Scientist: The target is a helix-turn-helix domain protein from Alphaproteobacteria, or possibly one domain of it. Its sequence is: MGTPARHRVLPPPTARLLSRPEAAAYAGVSPTTFDRMMGDGFMPGPKKVYGRVLWDVRALDAAIDCLPGDGMSTEGVDTVSNDWD

The starting design is a 93-residue helical minibinder: SGEVARRVRALLAGFTPEQLRSYVANINEIAEELVRRGASFDDLIGVSGVHWDFHDKYAAAGNKEMASLFSDLIVRFSAKLQEIRARQRRAAQ

Folding the sequences together gives this model.
């Protein structure tokens, strides 16, 4: 039993590619907040796949893993930038 | 804030596929012009929402050509928005 601790891998959702509402829900935020996070560079941009606009779950996971733990409130003065879940 | 999105919505409501293709092709310059005229980051998020509203409308109506053009637009605008925001954050430091 000297095996190193297993990395926690979330089970993939039913699809590897998520729509905008699905990607936002996966991240636990509203679609508007998700768009803002994308603009701020905290979430990946979408891909066009056969005419659809989709997000790769692995890219979402990587971005979520890299989110700052407590440093995200750099834009706290103007009102709408604080629409976090 | 909502005025920029309202004006873009009014503009796009009358677009033919040919006009929309031209808008998509020029979206980077259009986004920069919006910023030059004082559009905030929140204004640009609002414009992104307008692009999505039209995409969803045309997809629901079965208009694949228009829905696909709005898909192209959304992907390009998202990338450009990230570029604009990164530049703004650097300038604020």
């Amino acid at each position: 039993m000297g095996t190193p601790a297993r990395h926690r891998v979330l089970p993939p959702p039913t699809a590897r590619l998520l729509s905008r509402p699905e990607a936002a829900a996966y991240a636990g935020v509203s679609p508007t907040t998700f768009d803002r996070m994308m603009g701020d560079g905290f979430m990946p941009g979408p891909k066009k796949v056969y005419g659809r606009v989709l997000w790769d779950v692995r890219a979402l996971d990587a971005a979520i893993d890299c989110l700052p733990g407590d440093g995200m409130s750099t834009e706290g003065v103007d009102t709408v930038s604080n629409d976090w879940d | 804030s909502g005025e920029v999105a309202r004006r873009v919505r009014a503009l796009l409501a009358g677009f033919t596929p040919e006009q929309l293709r031209s808008y998509v092709a020029n979206i980077n310059e259009i986004a920069e012009e919006l910023v030059r005229r004082g559009a905030s980051f929140d204004d640009l998020i609002g414009v992104s929402g307008v692009h999505w509203d039209f995409h969803d409308k045309y997809a629901a109506a079965g208009n694949k050509e228009m829905a696909s053009l709005f898909s192209d637009l959304i992907v390009r605008f998202s990338a450009k928005l990230q570029e604009i925001r990164a530049r703004q954050r650097r300038a604020a430091q």

Where does it sit?

Colleague: Its third and fourth helices cover a target helix carrying Asp35 to Asp40, the loop after it, and strands carrying Lys48 and Val53. All structures and binding effects here are computed predictions, and experiments might show something different.

Scientist: Binder Trp52 rests against target Arg20, Val53 and Trp55, and binder Ser78 against target Pro46. Estimate whether W52E with S78L improves, impairs or maintains binding.

Colleague: It likely impairs binding, and no reliable bound arrangement emerges. Glutamate may be a poor substitute for a broad ring on that largely nonpolar patch, though the leucine could also contribute.

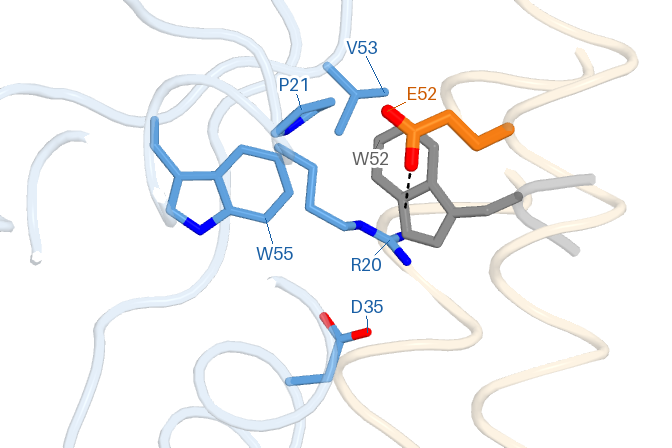
W52E near target Arg20, Val53 and Trp55, with the old side chain gray, the new one orange and target residues blue. Each close-up shows one of several predicted models, with close polar atoms joined by dashes; some don't hold up in repeat predictions, and the text doesn't count them.

Scientist: Binder Phe41 touches target Gly39 and Asp40. Binder Ser71 and Val75 both meet target Lys48, with the serine hydrogen-bonding to target Gly51's backbone and the valine reaching target Val53. Does the F41E, S71P, V75D variant gain or lose affinity?

Colleague: It loses a great deal of predicted affinity and cannot be placed with confidence. Proline may distort helix 4, and two nonpolar contact residues become charges that are costly to bury.

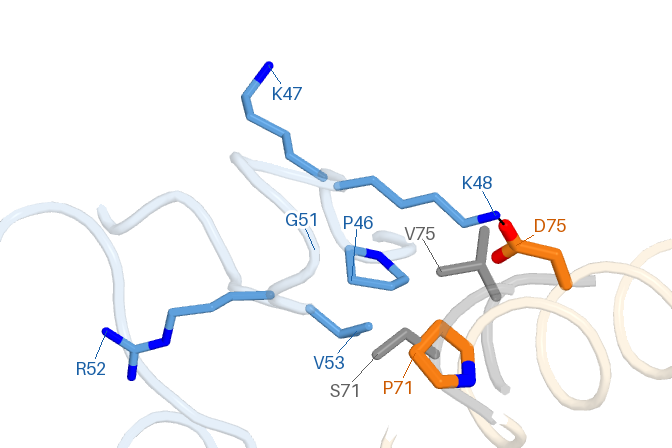
S71P and V75D beside target Lys48, Gly51 and Val53.

Scientist: Binder Ile45 touches target Asp35, binder Gln82 hydrogen-bonds to the target backbone at Met38 and Met43, and binder Arg89 forms a salt bridge with target Asp40. Do I45G, Q82E and R89Y cost affinity?

Colleague: Yes, the predicted loss is large, with no dependable pose. Glycine removes packing surface, and the other replacements make the binder more negative near an acidic stretch, probably an unfavorable shift.

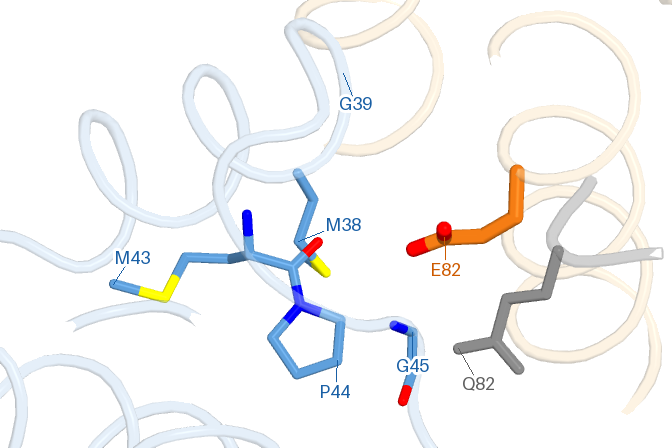
Q82E beside target Met38, Gly39 and Met43.

Scientist: Say whether S71V with Q82W raises binding. Both old side chains hydrogen-bond to the target backbone.

Colleague: It doesn't; modelled binding drops sharply and the placement is uncertain. Valine lacks serine's hydroxyl, and tryptophan may be too bulky to approach the backbone as glutamine does.

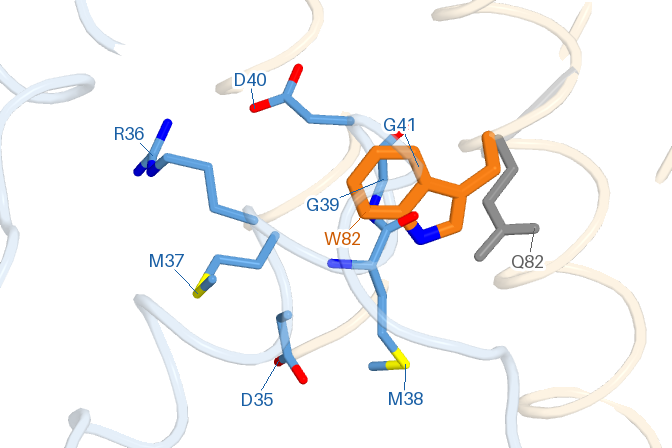
Q82W laid onto the earlier design's pose, near target Met38, Gly39 and Asp40.

Scientist: Binder Ser68 hydrogen-bonds to target Lys48, and binder Gln82, besides its backbone bonds, lies against target Met38 and Gly39. What is your estimate for S68D with Q82R?

Colleague: It likely improves binding greatly, and this design becomes the running best. Binder Asp68 forms a salt bridge with target Lys48, while binder Arg82 keeps only the backbone bond to target Met43. Better charge pairing is a plausible reason, but neither replacement is tested alone.

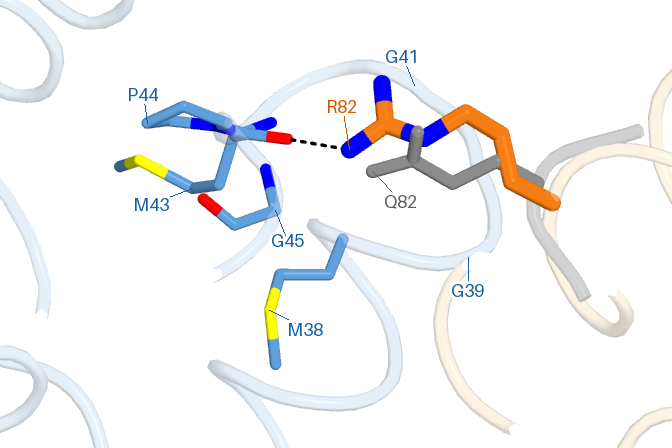
Q82R beside target Met38, Gly39 and Met43.

Scientist: In that design, binder Phe41 touches target Arg36, Gly39 and Asp40, and binder Asp72 pairs with target Lys48. Explain whether F41L with D72N gains or loses affinity.

Colleague: It is predicted to lose heavily, leaving no trustworthy complex. Asparagine cannot form the salt bridge, and leucine may cover the flat surface at target Gly39 less well than a ring.

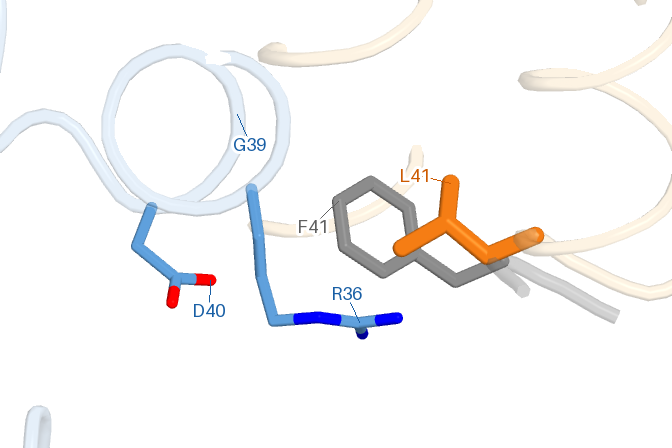
F41L beside target Arg36, Gly39 and Asp40.

Scientist: Binder Val24 and Phe70 have no consistent target contact, while binder Arg82 bonds to target Met43's backbone. Does the V24I, F70Y, R82Q variant lose affinity?

Colleague: Yes, computed affinity falls steeply. Binder Ile24 and Tyr70 stay off the interface, and the restored Gln82 touches target Met38 and Gly39, bonding to Met38's backbone. This hints that arginine matters at position 82, but the contacts don't explain the drop, and the other replacements could disturb the binder's fold.

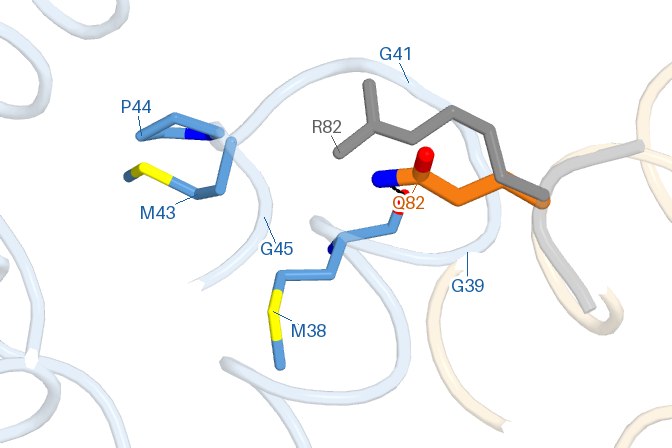
R82Q beside target Met38, Gly39 and Met43.

Scientist: Say whether W52N with D72P raises binding. The tryptophan covers target Arg20, Val53 and Trp55, and the aspartate pairs with target Lys48.

Colleague: It doesn't; expected binding is far lower, with no settled pose. Asparagine offers much less surface than tryptophan, while proline removes a charge and probably disrupts helix 4.

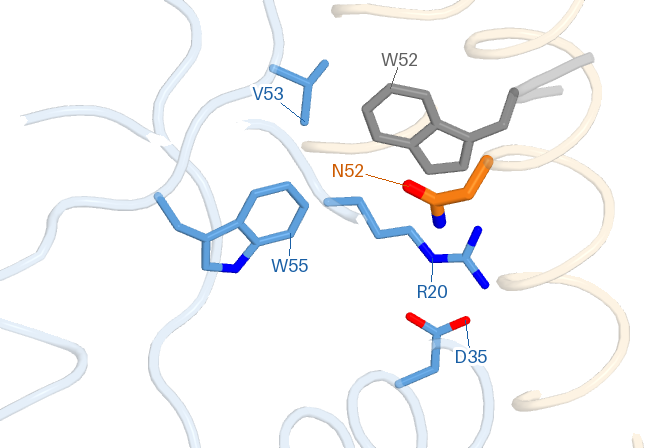
W52N beside target Arg20, Val53 and Trp55.

Scientist: Binder Val75 touches target Val53, and binder Arg89 pairs with target Asp40. Does V75F with R89Q improve, impair or maintain binding?

Colleague: It likely impairs it. Binder Phe75 lies along target Pro46, Lys47 and Lys48, binder Gln89 hydrogen-bonds to target Asp40, and binder Ser78 gains contact with target Pro46. However, the binder loses Asp68's salt bridge and Arg82's backbone bond, so the larger ring may be shifting its neighbors.

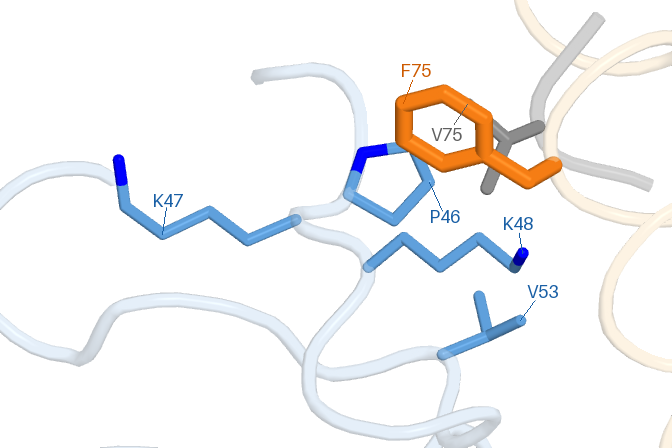
V75F beside target Pro46, Lys47, Lys48 and Val53.

Scientist: On binder helix 3, Ile45 touches target Asp35 and Arg36, binder Ser48 just grazes that aspartate, and binder Gly49 has no lasting contact. Do I45M, S48Y and G49D gain or lose affinity against the running best?

Colleague: They gain a great deal of predicted affinity, and all are carried forward. Binder Met45 touches target Asp35, binder Tyr48 spreads over target Asp35 and Met38, and binder Val75 adds target Pro46, Lys47 and Lys48. The broader packing may outweigh the apparent costs: binder Asp49 sits near the like charge of target Asp35, binder Asp72 loses its salt bridge, and binder Arg85 leaves target Gly39.

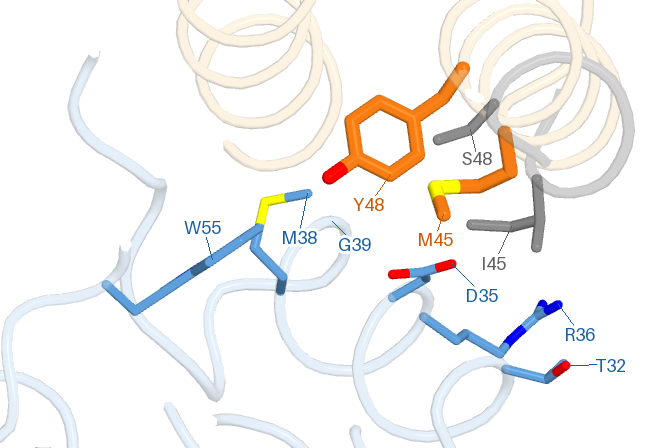
I45M and S48Y beside target Asp35, Arg36 and Met38.

Scientist: Binder Arg9 in helix 1 and Phe15 in a loop make no regular contact with the target. Does the R9A, F15L variant lose affinity?

Colleague: No, predicted affinity is about preserved, probably because the new residues also stay clear of the target. The running best is unchanged.

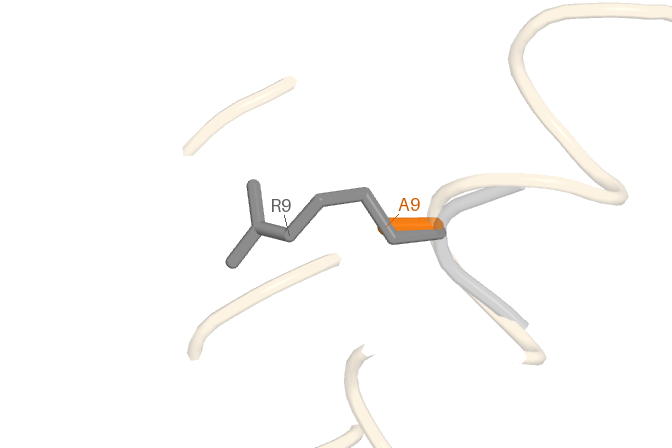
R9A, with no target residue close enough to draw.

Scientist: Binder Tyr48 covers target Asp35 and Met38, binder Ile74 touches target Val53, and binder Ser78 meets target Met38 and Pro46. Say whether Y48R, I74K and S78N raise binding.

Colleague: They don't; modelled binding is much weaker, and the binder sits differently. Its Arg48 bonds to target Cys66's backbone and touches target Pro68, its Lys74 brushes target Asp40, and its Asn78 bonds to that residue's backbone beside target Gly41 and Phe42. Putting charges in place of nonpolar packing may undermine the original arrangement.

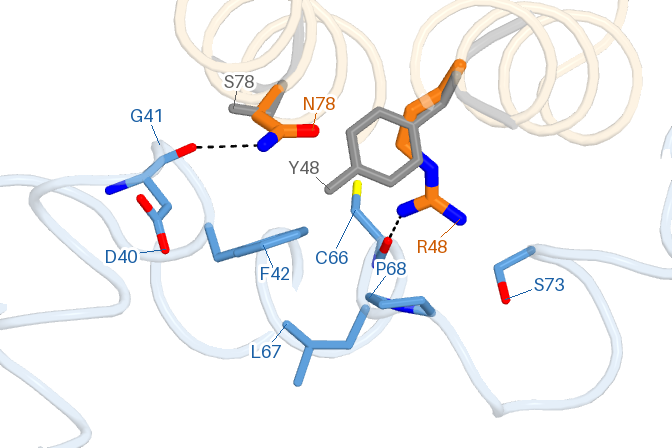
Y48R and S78N, with the old binder laid onto the new pose, near target Asp40, Phe42, Cys66 and Pro68.

Scientist: Binder Phe41 lies on target Gly39 and Asp40, binder Trp52 on the patch around target Trp55, and binder Ser71 bonds to target Gly51. Estimate the effect of F41R, W52E and S71K.

Colleague: They likely impair binding severely, and no convincing pose remains. Exchanging both rings and a small hydroxyl for charged side chains probably spoils the close fit.

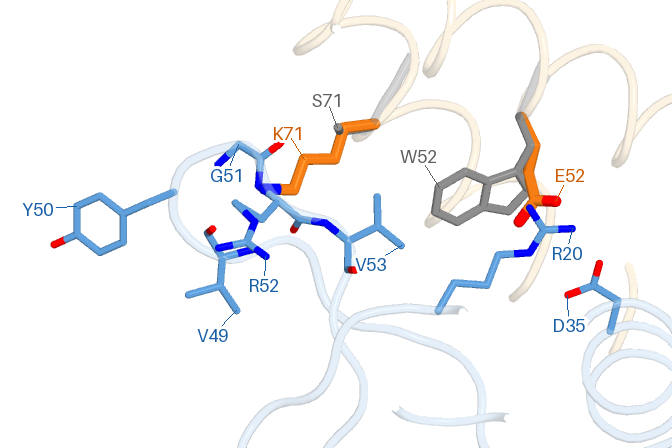
W52E and S71K laid onto the earlier design's pose, near target Arg20, Gly51 and Val53.

Scientist: Binder Ser22 in helix 2 and Ala61 in helix 3 have no stable target partner. Does S22A with A61E gain or lose affinity?

Colleague: Neither; computed affinity is roughly conserved, and the replacements are not kept. Both positions remain off the interface. A salt bridge appears between binder Asp49 and target Arg20, without evident benefit.

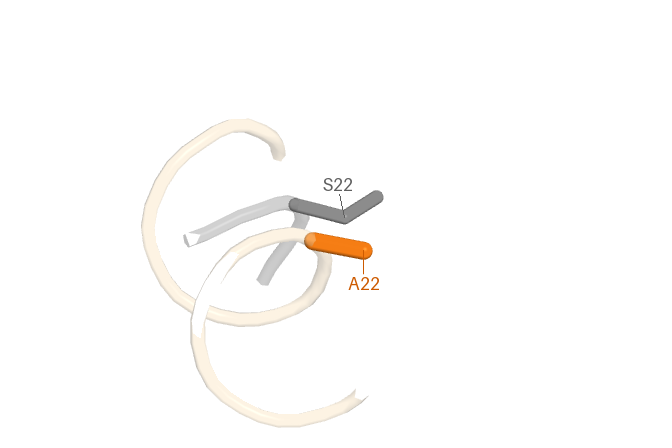
S22A, with no target residue near enough to show.

Scientist: Binder Ala13, Ile27 and Ala79, in helices 1, 2 and 4, also lack consistent target contacts. Does the A13S, I27V, A79G variant lose affinity?

Colleague: No, expected affinity stays about level. These small changes create no contacts and seem tolerated, but the running best stands.

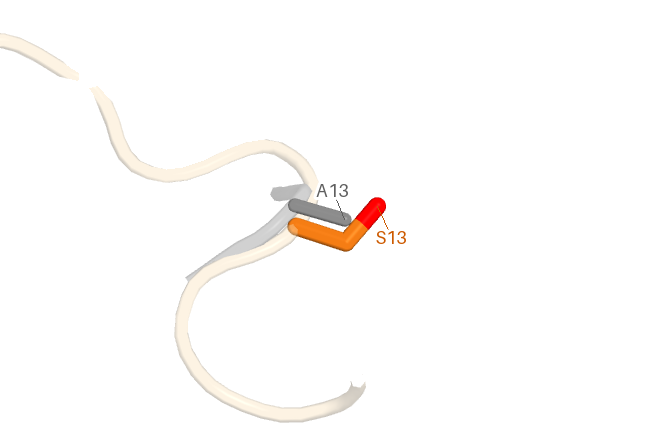
A13S, with no target residue within drawing range.

Scientist: Binder Phe41 covers target Gly39 and Asp40, binder Val75 nestles among target Pro46 to Lys48 and Val53, and binder Arg82 now bonds to the target backbone at Met38 and Met43. Do F41K, V75K and R82K raise binding?

Colleague: They don't; predicted binding falls a long way, with no clear placement. Lysine probably suits neither packing position, and it lacks arginine's flat, branched group of hydrogen-bond donors.

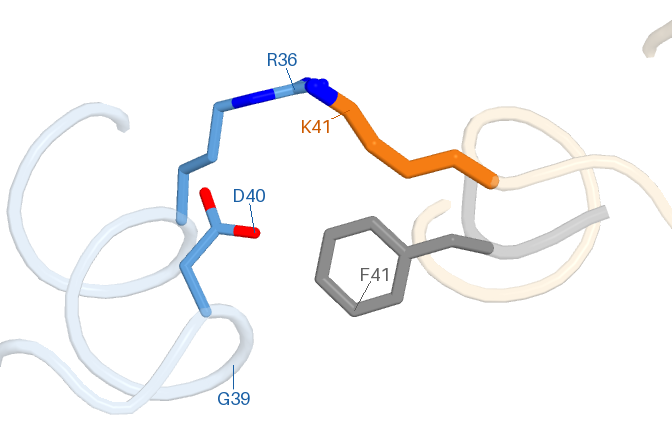
F41K laid onto the earlier design's pose, near target Arg36, Gly39 and Asp40.

Scientist: Along binder helix 4, Ser71, Val75 and Ser78 meet target Gly51, the patch around target Lys48, and target Met38 and Pro46, respectively. Estimate how S71G, V75A and S78T affect binding.

Colleague: They likely impair it greatly, leaving the pose in doubt. Glycine removes a hydroxyl and may loosen the helix, alanine fills less space, and threonine's extra methyl could crowd a close contact.

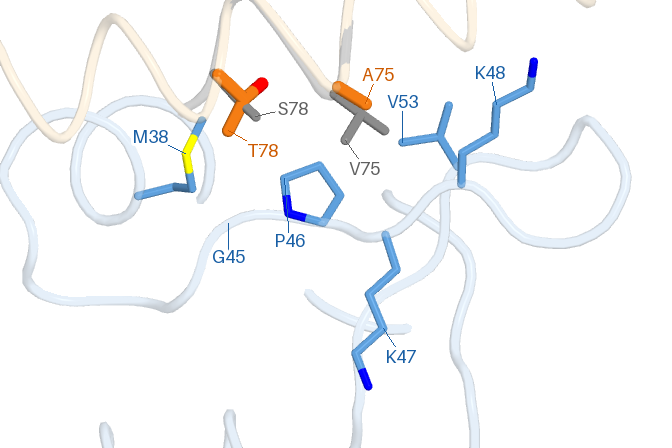
V75A and S78T laid onto the earlier design's pose, near target Met38, Pro46, Lys48 and Val53.

Scientist: Binder Phe41, Ser78 and Arg82 together cover target Met38 to Asp40 and part of the following loop. Does the F41M, S78N, R82K variant gain or lose affinity?

Colleague: It loses much of its predicted affinity, and no reliable complex results. Each replacement keeps its broad chemical class, which suggests that shape matters at one or more of these positions.

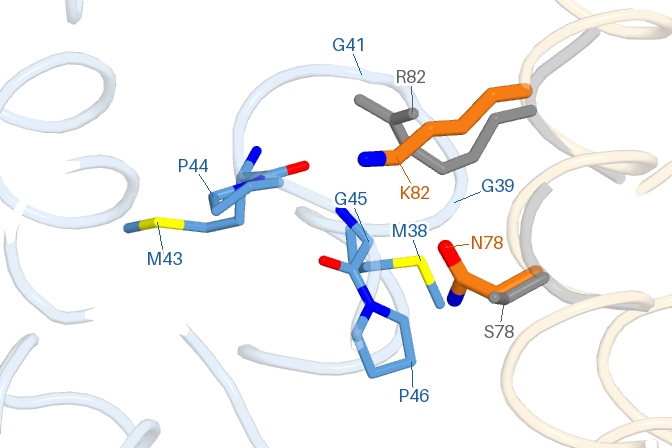
R82K and S78N laid onto the earlier design's pose, near target Met38, Met43 and Pro46.

Scientist: Which design is best overall?

Colleague: The one carrying I45M, S48Y, G49D, S68D and Q82R. It is predicted to bind far better than the start, with a confidently modelled interface. Its sequence is: SGEVARRVRALLAGFTPEQLRSYVANINEIAEELVRRGASFDDLMGVYDVHWDFHDKYAAAGNKEMADLFSDLIVRFSAKLREIRARQRRAAQ

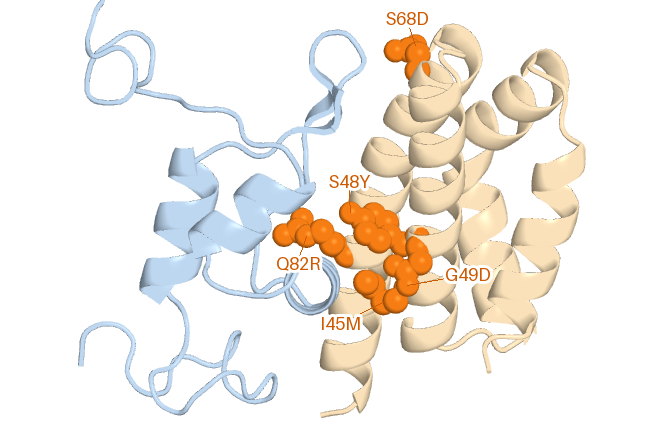
The final complex, with the target pale blue, the binder pale orange and side chains that differ from the start as orange spheres.

Scientist: What does this target want from a binder?

Colleague: On helix 3, the predictions favor broad packing side chains: Phe41 over target Gly39 and Asp40, Met45 and Tyr48 around target Asp35, and Trp52 against target Arg20, Val53 and Trp55. On helix 4, they favor aliphatic Ile74 and Val75 by target Val53, with small serines at 71 and 78 where the chains come close.

They also favor matched polar groups: binder Asp68 and Asp72 by target Lys48, binder Asp42 by target Arg36, binder Arg82 on the target backbone at Met38 and Met43, and binder Arg85 by target Asp40.

They disfavor charges in place of the binder's aromatic and aliphatic contacts, proline in helix 4, and a larger or smaller residue at position 75, while designs changed only away from the interface fare about the same. Because the replacements come in groups, each single-position preference remains an inference.